A helical minibinder against a ChrR-like cupin

The surface covered by the binder lay near the N-terminus of the target, a ChrR-like cupin domain-containing protein from Actinomycetes. It consisted of exposed strands and adjoining loops, with acidic, basic and nonpolar side chains close together.

Target sequence: MTDENSDVWVVQVDEVEAVEVAPGIRRRRLSTTEWASGWLYDFAPGAEWPEVDVHEGEERYYVVSGEFVDRGRRLGPGSYVVFAPGSRHQPRTDTGARMLGISILNR

Starting binder, 93 residues: GVEPVRQALEALNRFKDRILAQIAAGALDLQQIEQAQQQAAQHAQRMKQEVEQGLRAARTRAERREIMELYQEFGIDMDKLLWPMRVYRKALQ

Co-folded model of the target and the binder:
Amino acid sequence: MTDENSDVWVVQVDEVEAVEVAPGIRRRRLSTTEWASGWLYDFAPGAEWPEVDVHEGEERYYVVSGEFVDRGRRLGPGSYVVFAPGSRHQPRTDTGARMLGISILNR
Amino acid sequence: GVEPVRQALEALNRFKDRILAQIAAGALDLQQIEQAQQQAAQHAQRMKQEVEQGLRAARTRAERREIMELYQEFGIDMDKLLWPMRVYRKALQ
Repeated sequence: MTDENSDVWVVQVDEVEAVEVAPGIRRRRLSTTEWASGWLYDFAPGAEWPEVDVHEGEERYYVVSGEFVDRGRRLGPGSYVVFAPGSRHQPRTDTGARMLGISILNR
Repeated sequence: GVEPVRQALEALNRFKDRILAQIAAGALDLQQIEQAQQQAAQHAQRMKQEVEQGLRAARTRAERREIMELYQEFGIDMDKLLWPMRVYRKALQ
């Protein structure tokens, strides 16, 4: 990798391998930089993150398709969600859903 | 630098290959899979330390980016290890 292009990250999401990380939940790791990580999650119908998730840093996600239930809210496509550091949540879906997520590292 | 991070990634991959082969053969009991999970956590801690040290020593943006690309590869390989271990352990219980 040359310094000329070292400050730009481009990923074709459809080309990234999805890896199952919990029952019915597949993850694509899109980018990992010094200051943030990017993810795409696919939840099958009925899937729930297996434990309460606690964020050390700020997290955000955008609902690409389907509906998540998280923190007592039903979040359909186009929902943009921001979790402050230390927030707790446990997303699930009744119908299946996809989210694009960003985990921001505190430095 | 980059080389300690690459070495940590390679160590995880050797460990992953061994554990996955043992899982496929049904050769681990409950205590052994629990020990393997603990060892996987040790690999993650080593990698975190090597990335932190490598970034402090890095002199170019390209070097820093290579370190983070290795760390991403590590995360993918760890995911591929952790899920089968959880499935296998549940089947033993």

The binder met this surface mainly through its third helix. Binder Arg61, Arg64 and Arg65 faced the target's acidic loops, Met68 and Gln72 lay along target Arg29 to Glu34, and Asp79, Lys80 and Trp83 covered the region from target Glu17 to Pro23, with Asp79 also reaching target Arg27 and Arg29.

All structures and outcomes here express a prediction model's judgement of the interface, and none was measured in a laboratory. In each round, substitutions were made in the best binder so far, called the parent, and the variant was compared with it.

1. The substitution I76T improved predicted binding, and the variant became the parent. In the third helix, Ile76 had packed against target Arg29, whereas the smaller, more polar threonine only grazed Arg29 and Val19. Binder Gln72 also gained a hydrogen bond to the backbone of target Leu30 and lost one to Thr32. Less bulk at position 76 may have let the helix settle more favorably against the strands.

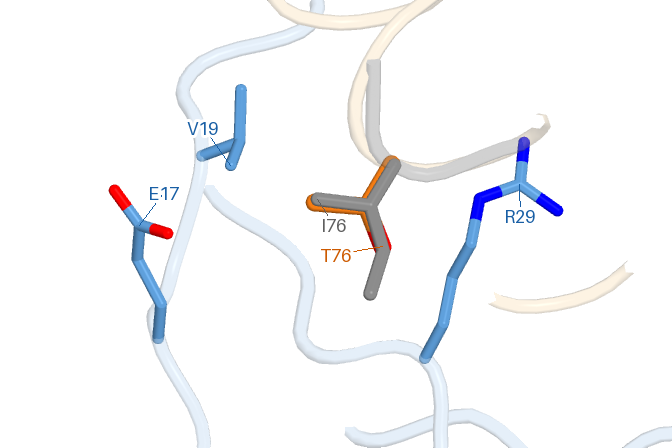
I76T near target Glu17, Val19 and Arg29, with the old side chain in gray, the new one in orange and target residues in blue. Throughout, dashed lines are the polar contacts of just the one model drawn; only those that persist from model to model count as bonds in the text.

2. T60S with K80Q ranked lower than the parent. Loop position 60 only brushed target Asp3 with either side chain. Gln80 still packed on target Val19, but made a neutral hydrogen bond to Glu17 where lysine had formed a salt bridge. The lost charge pairing was the likelier cause, although this round did not separate the substitutions.

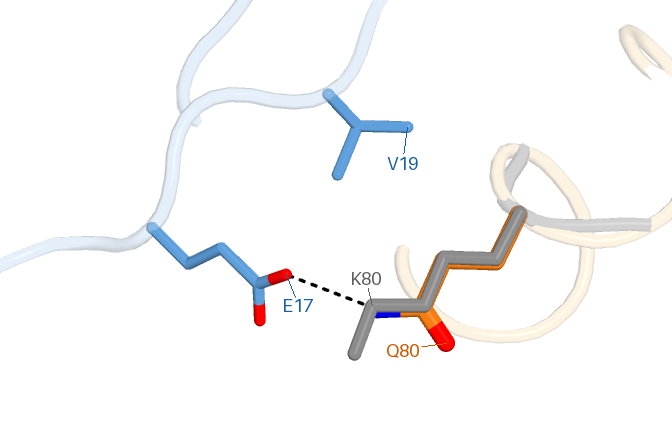
K80Q beside target Glu17 and Val19.

3. Combining G75D and W83K greatly reduced predicted binding, and the variant could not be placed reliably on the target. In the parent, the backbone of Gly75 hydrogen-bonded to target Arg29, and Trp83 lay across target Glu20 to Pro23. Aspartate might have crowded the close approach allowed by glycine, while lysine offered no flat ring for packing. Either could have been responsible.

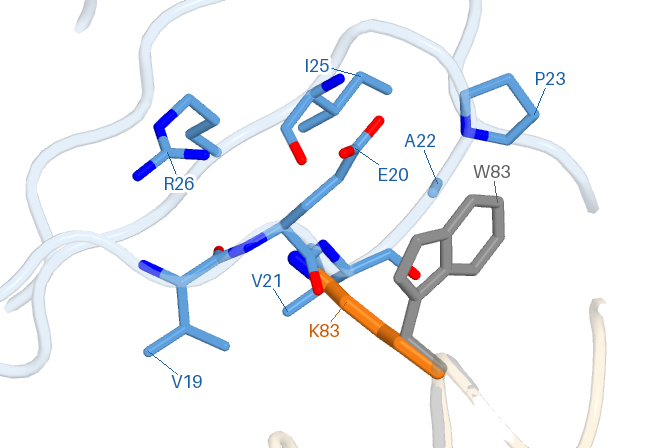
W83K laid onto the parent's pose, with target Val19 to Pro23, Ile25 and Arg26.

4. Q31E left predicted binding essentially unchanged, and the parent was retained. Neither glutamine nor glutamate at this second-helix position made persistent contact with the target, which probably explains why the added charge mattered so little.

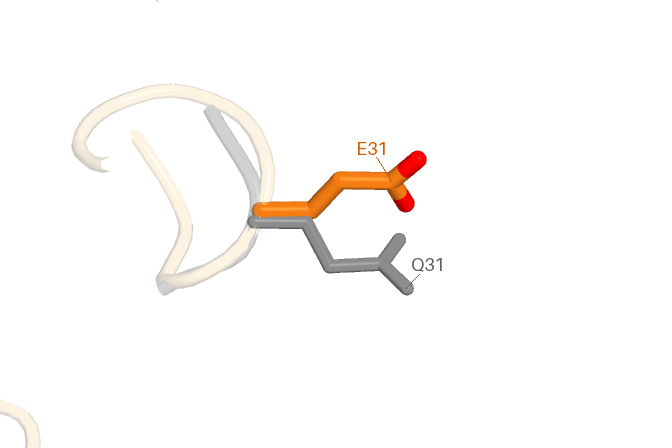
Q31E, with no target residue close enough to be drawn.

5. The pair Y71M and D79A ranked far lower, with no dependable binding pose. Tyr71 had only skimmed target Thr32, but Asp79 had formed salt bridges with target Arg27 and Arg29 while packing on Val19 and Val21. Alanine cannot pair with arginine, so removal of the carboxylate was the more plausible cause, though a contribution from Y71M was not excluded.

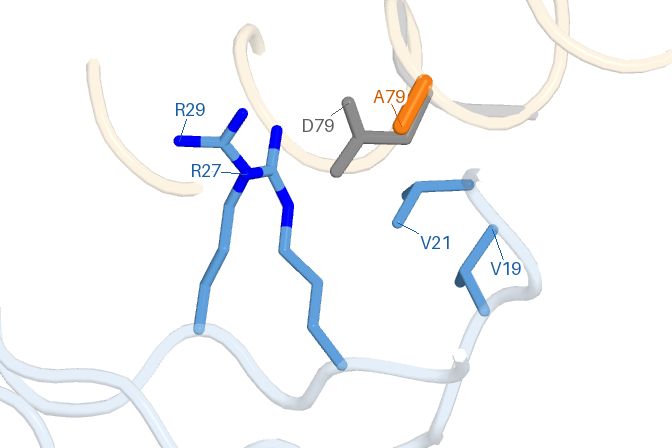
D79A laid onto the parent's pose, with target Val19, Val21, Arg27 and Arg29.

6. L12F and L82G together ranked about level with the parent and were not carried forward. Position 12 in the first helix and position 82 in the third had no lasting target contact before or after. Glycine generally destabilizes helices, but no net cost was apparent in this pair.

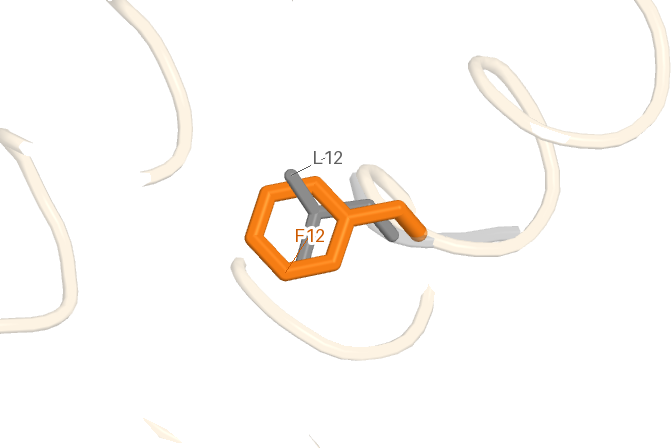
L12F, with no target residue within drawing distance.

7. With T76F, predicted binding fell sharply, and no convincing pose remained. Threonine had made only glancing contact with target Val19 and Arg29, so there was little direct interaction to lose. More probably the ring was too large for the space between helix and strands. The order of preference at this position, threonine, then isoleucine, then phenylalanine, followed increasing size.

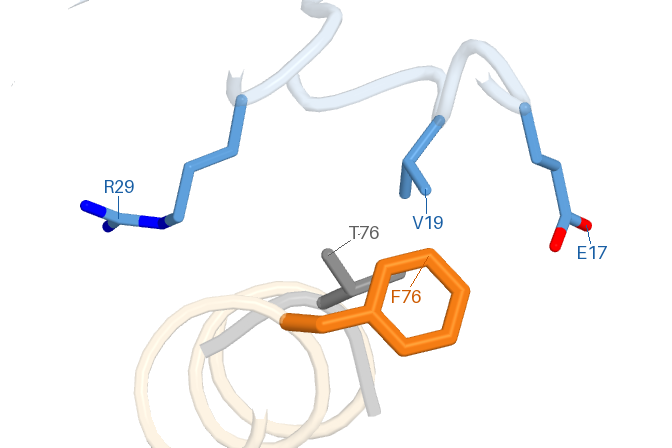
T76F near target Glu17, Val19 and Arg29.

8. D79E ranked lower. Glutamate preserved the salt bridges to target Arg27 and Arg29 and the packing on Val21, but contact with Val19 disappeared, as did the backbone hydrogen bond from binder Gly75 to Arg29. The extra methylene group may have held the helix slightly away from the strands, suggesting that length mattered here as well as charge.

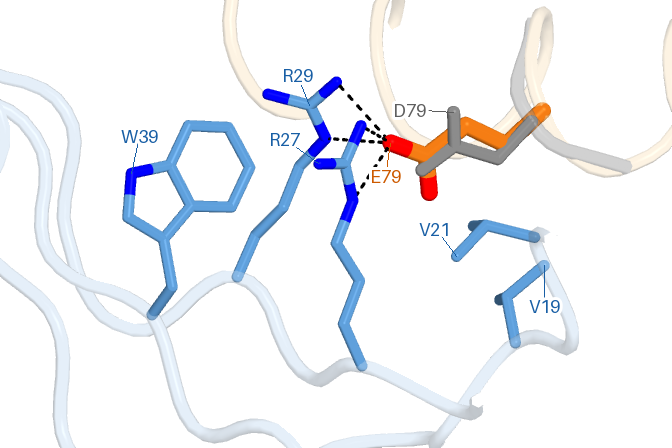
D79E among target Val19, Val21, Arg27, Arg29 and Trp39.

9. Q72M made no appreciable difference to predicted binding, so glutamine was kept. Gln72 had hydrogen-bonded to the backbone of target Arg29, Leu30 and Thr32 and packed on Ser31 and Thr32. Methionine gave up those bonds but packed along the whole stretch from Arg29 to Thr32. Broader nonpolar contact apparently compensated for the polar interactions.

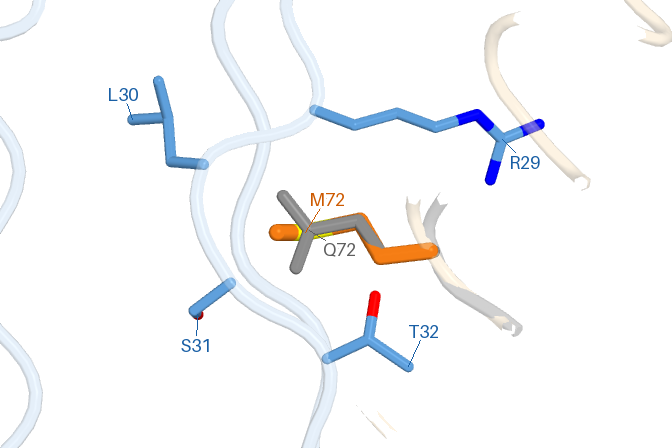
Q72M along target Arg29, Leu30, Ser31 and Thr32.

10. A large reduction in predicted binding followed A62L with R65Q. Ala62 had packed on target Asp3 and hydrogen-bonded to it through its backbone, whereas leucine touched Glu4 instead. Arg65 had bonded to the backbone of target Asn5, Ser6 and Val8 and packed on Met1, Ser6 and Trp9, but glutamine retained only the Trp9 contact. Binder Arg61 and Arg64 also lost packing on target Ser6 and Glu34, respectively, and binder Gln72 traded its bond to Leu30 for one to Thr32. Arginine's long, hydrogen-bond-rich side chain had probably secured the target's N-terminal loop, although leucine could also have displaced it.

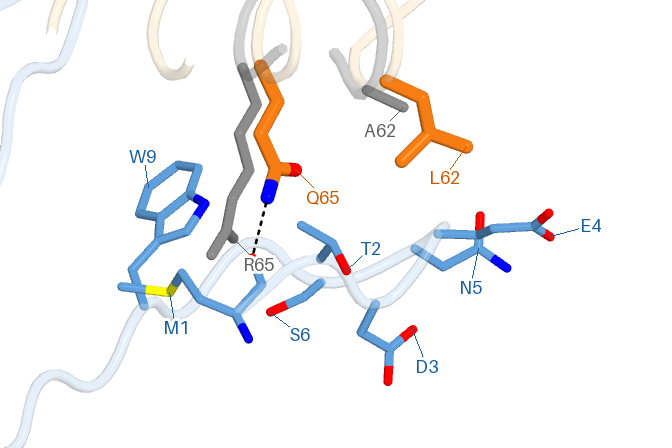
R65Q and A62L against target Met1 to Ser6 and Trp9.

11. K80I reduced predicted binding. Isoleucine maintained packing on target Val19 but could not form the salt bridge with Glu17. This lone substitution supported the reading of round 2: both replacements kept the valine contact and both variants ranked lower, pointing to the positive charge as lysine's useful feature.

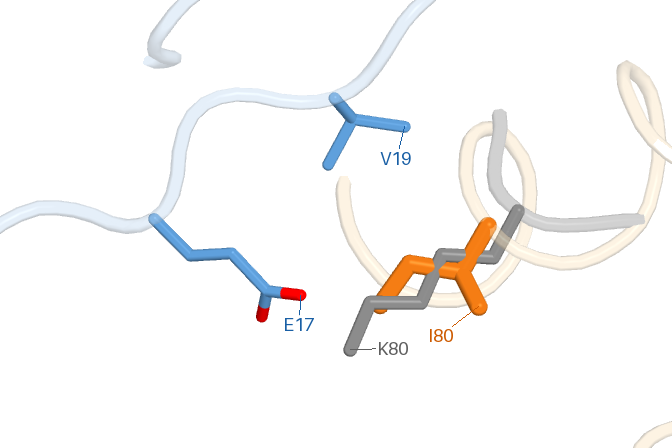
K80I beside target Glu17 and Val19.

12. The charge reversal R61D ranked below the parent. Arg61 had packed on target Ser6 and Asp7 and formed a salt bridge with Asp7, while aspartate merely grazed Ser6. Binder Ala62 lost its backbone bond to target Asp3, and Arg65 lost contact with target Met1, although Gln72 regained a bond to Thr32. A short acidic side chain was presumably a poor partner for a loop already rich in acid.

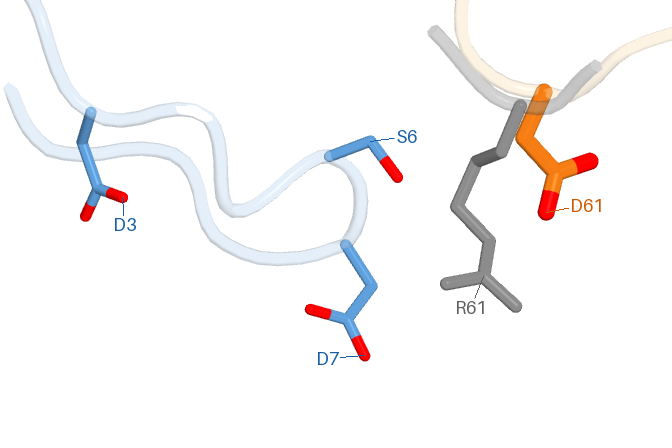
R61D near target Asp3, Ser6 and Asp7.

13. R64E together with E69K ranked far below the parent, and the position of the binder became uncertain. Arg64 had packed on target Glu34 and formed a salt bridge with it, whereas Glu69 had scarcely reached target Met1. Setting one glutamate opposite another offered the simplest explanation, but the reversals were not tested separately.

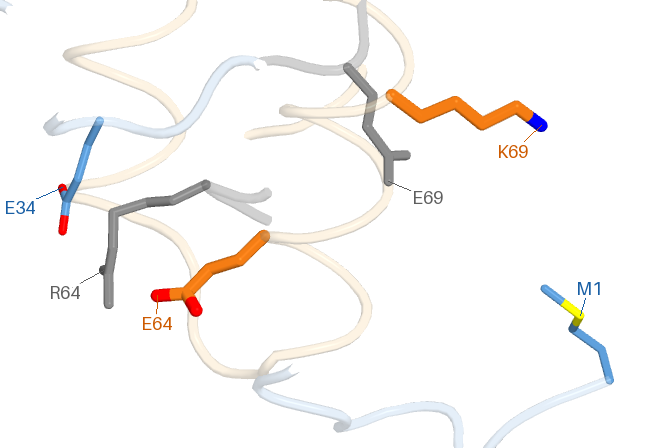
R64E and E69K with target Met1 and Glu34.

14. Q53A with W83F improved predicted binding, and both substitutions passed into the new parent. Position 53, in the second helix, had no consistent target contact in either form. Phe83 covered the same target residues as tryptophan, Glu20 to Pro23, and binder Gln72 recovered its hydrogen bond to Thr32. That bond had also appeared in lower-ranking variants, so the contacts did not clearly explain the gain. The smaller ring may have fitted better, or alanine may have favored the helix, but neither effect was isolated.

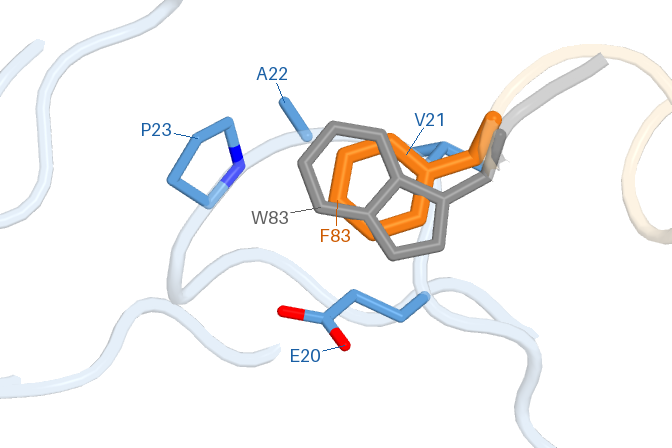
W83F over target Glu20, Val21, Ala22 and Pro23.

15. Predicted binding stayed about the same with Q37M, which was not adopted. This second-helix position formed no stable contact with the target, so the more hydrophobic methionine apparently had nothing there to pack against.

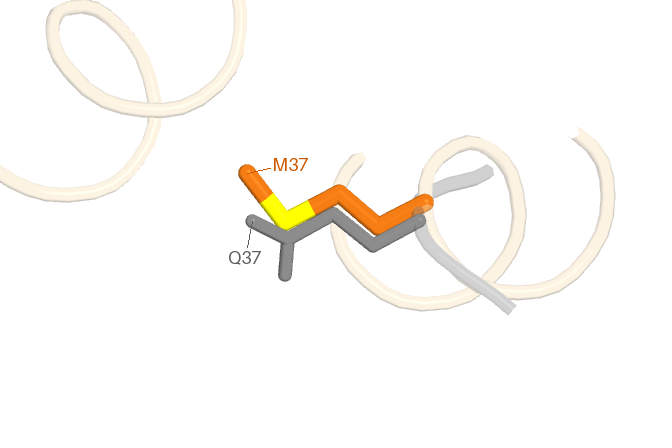
Q37M, with no target residue near enough to be shown.

16. Q37M combined with V87K also ranked alongside the parent, which remained in place. Neither position engaged the target consistently, before or after substitution. Binder Gln72 lost a hydrogen bond to target Thr32, and binder Arg86 lost its bond to the backbone of target Val21, suggesting that these particular bonds contributed little.

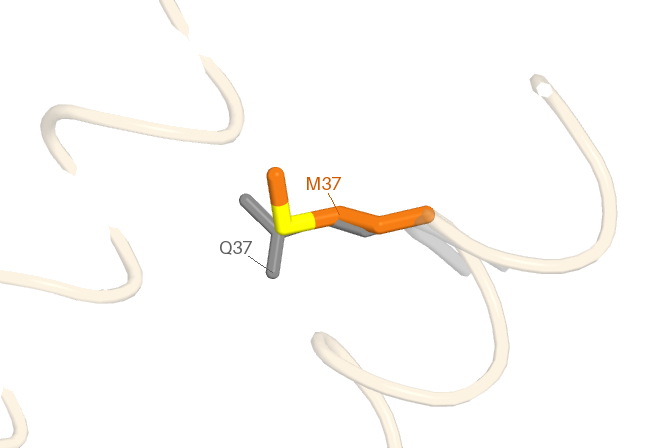
Q37M in the paired variant, with no target residue close enough to be drawn.

The best design overall came from round 14 and carried Q53A, I76T and W83F. It ranked higher than the starting binder, and its interface was predicted with confidence.

Final binder: GVEPVRQALEALNRFKDRILAQIAAGALDLQQIEQAQQQAAQHAQRMKQEVEAGLRAARTRAERREIMELYQEFGTDMDKLLFPMRVYRKALQ

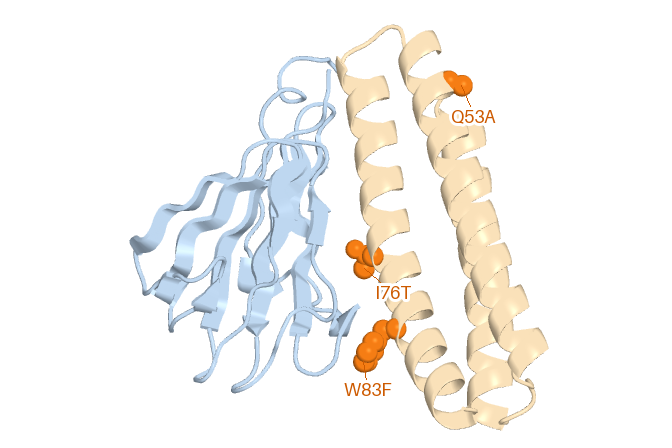
The whole final complex, with the target in pale blue, the binder in pale orange and the side chains that differ from the start as orange spheres.

The predictions favored a third helix that matched the target's charges while staying close to its strands. At the center, they preferred aspartate at binder position 79, against target Arg27 and Arg29, and lysine at 80, against target Glu17. A small residue suited position 76, and Gly75 was retained with its backbone bond to target Arg29. Position 72 accepted either glutamine's hydrogen bonds or methionine's packing. An aromatic ring at 83 covered target Glu20 to Pro23, with phenylalanine in the best design.

Toward the loops, the favored designs kept Arg61 by target Ser6 and Asp7, Arg64 opposite Glu34, and Arg65 bonded to the N-terminal backbone, although the evidence for positions 64, 65, 75 and 83 came only from paired substitutions. Binder Leu55 and Met68 packed around target Glu34 but were never varied. The predictions argued against acidic residues facing the acidic loops, bulk at 76, a longer or uncharged side chain at 79, and loss of the positive charge at 80. Substitutions confined to positions away from the interface offered no clear predicted benefit.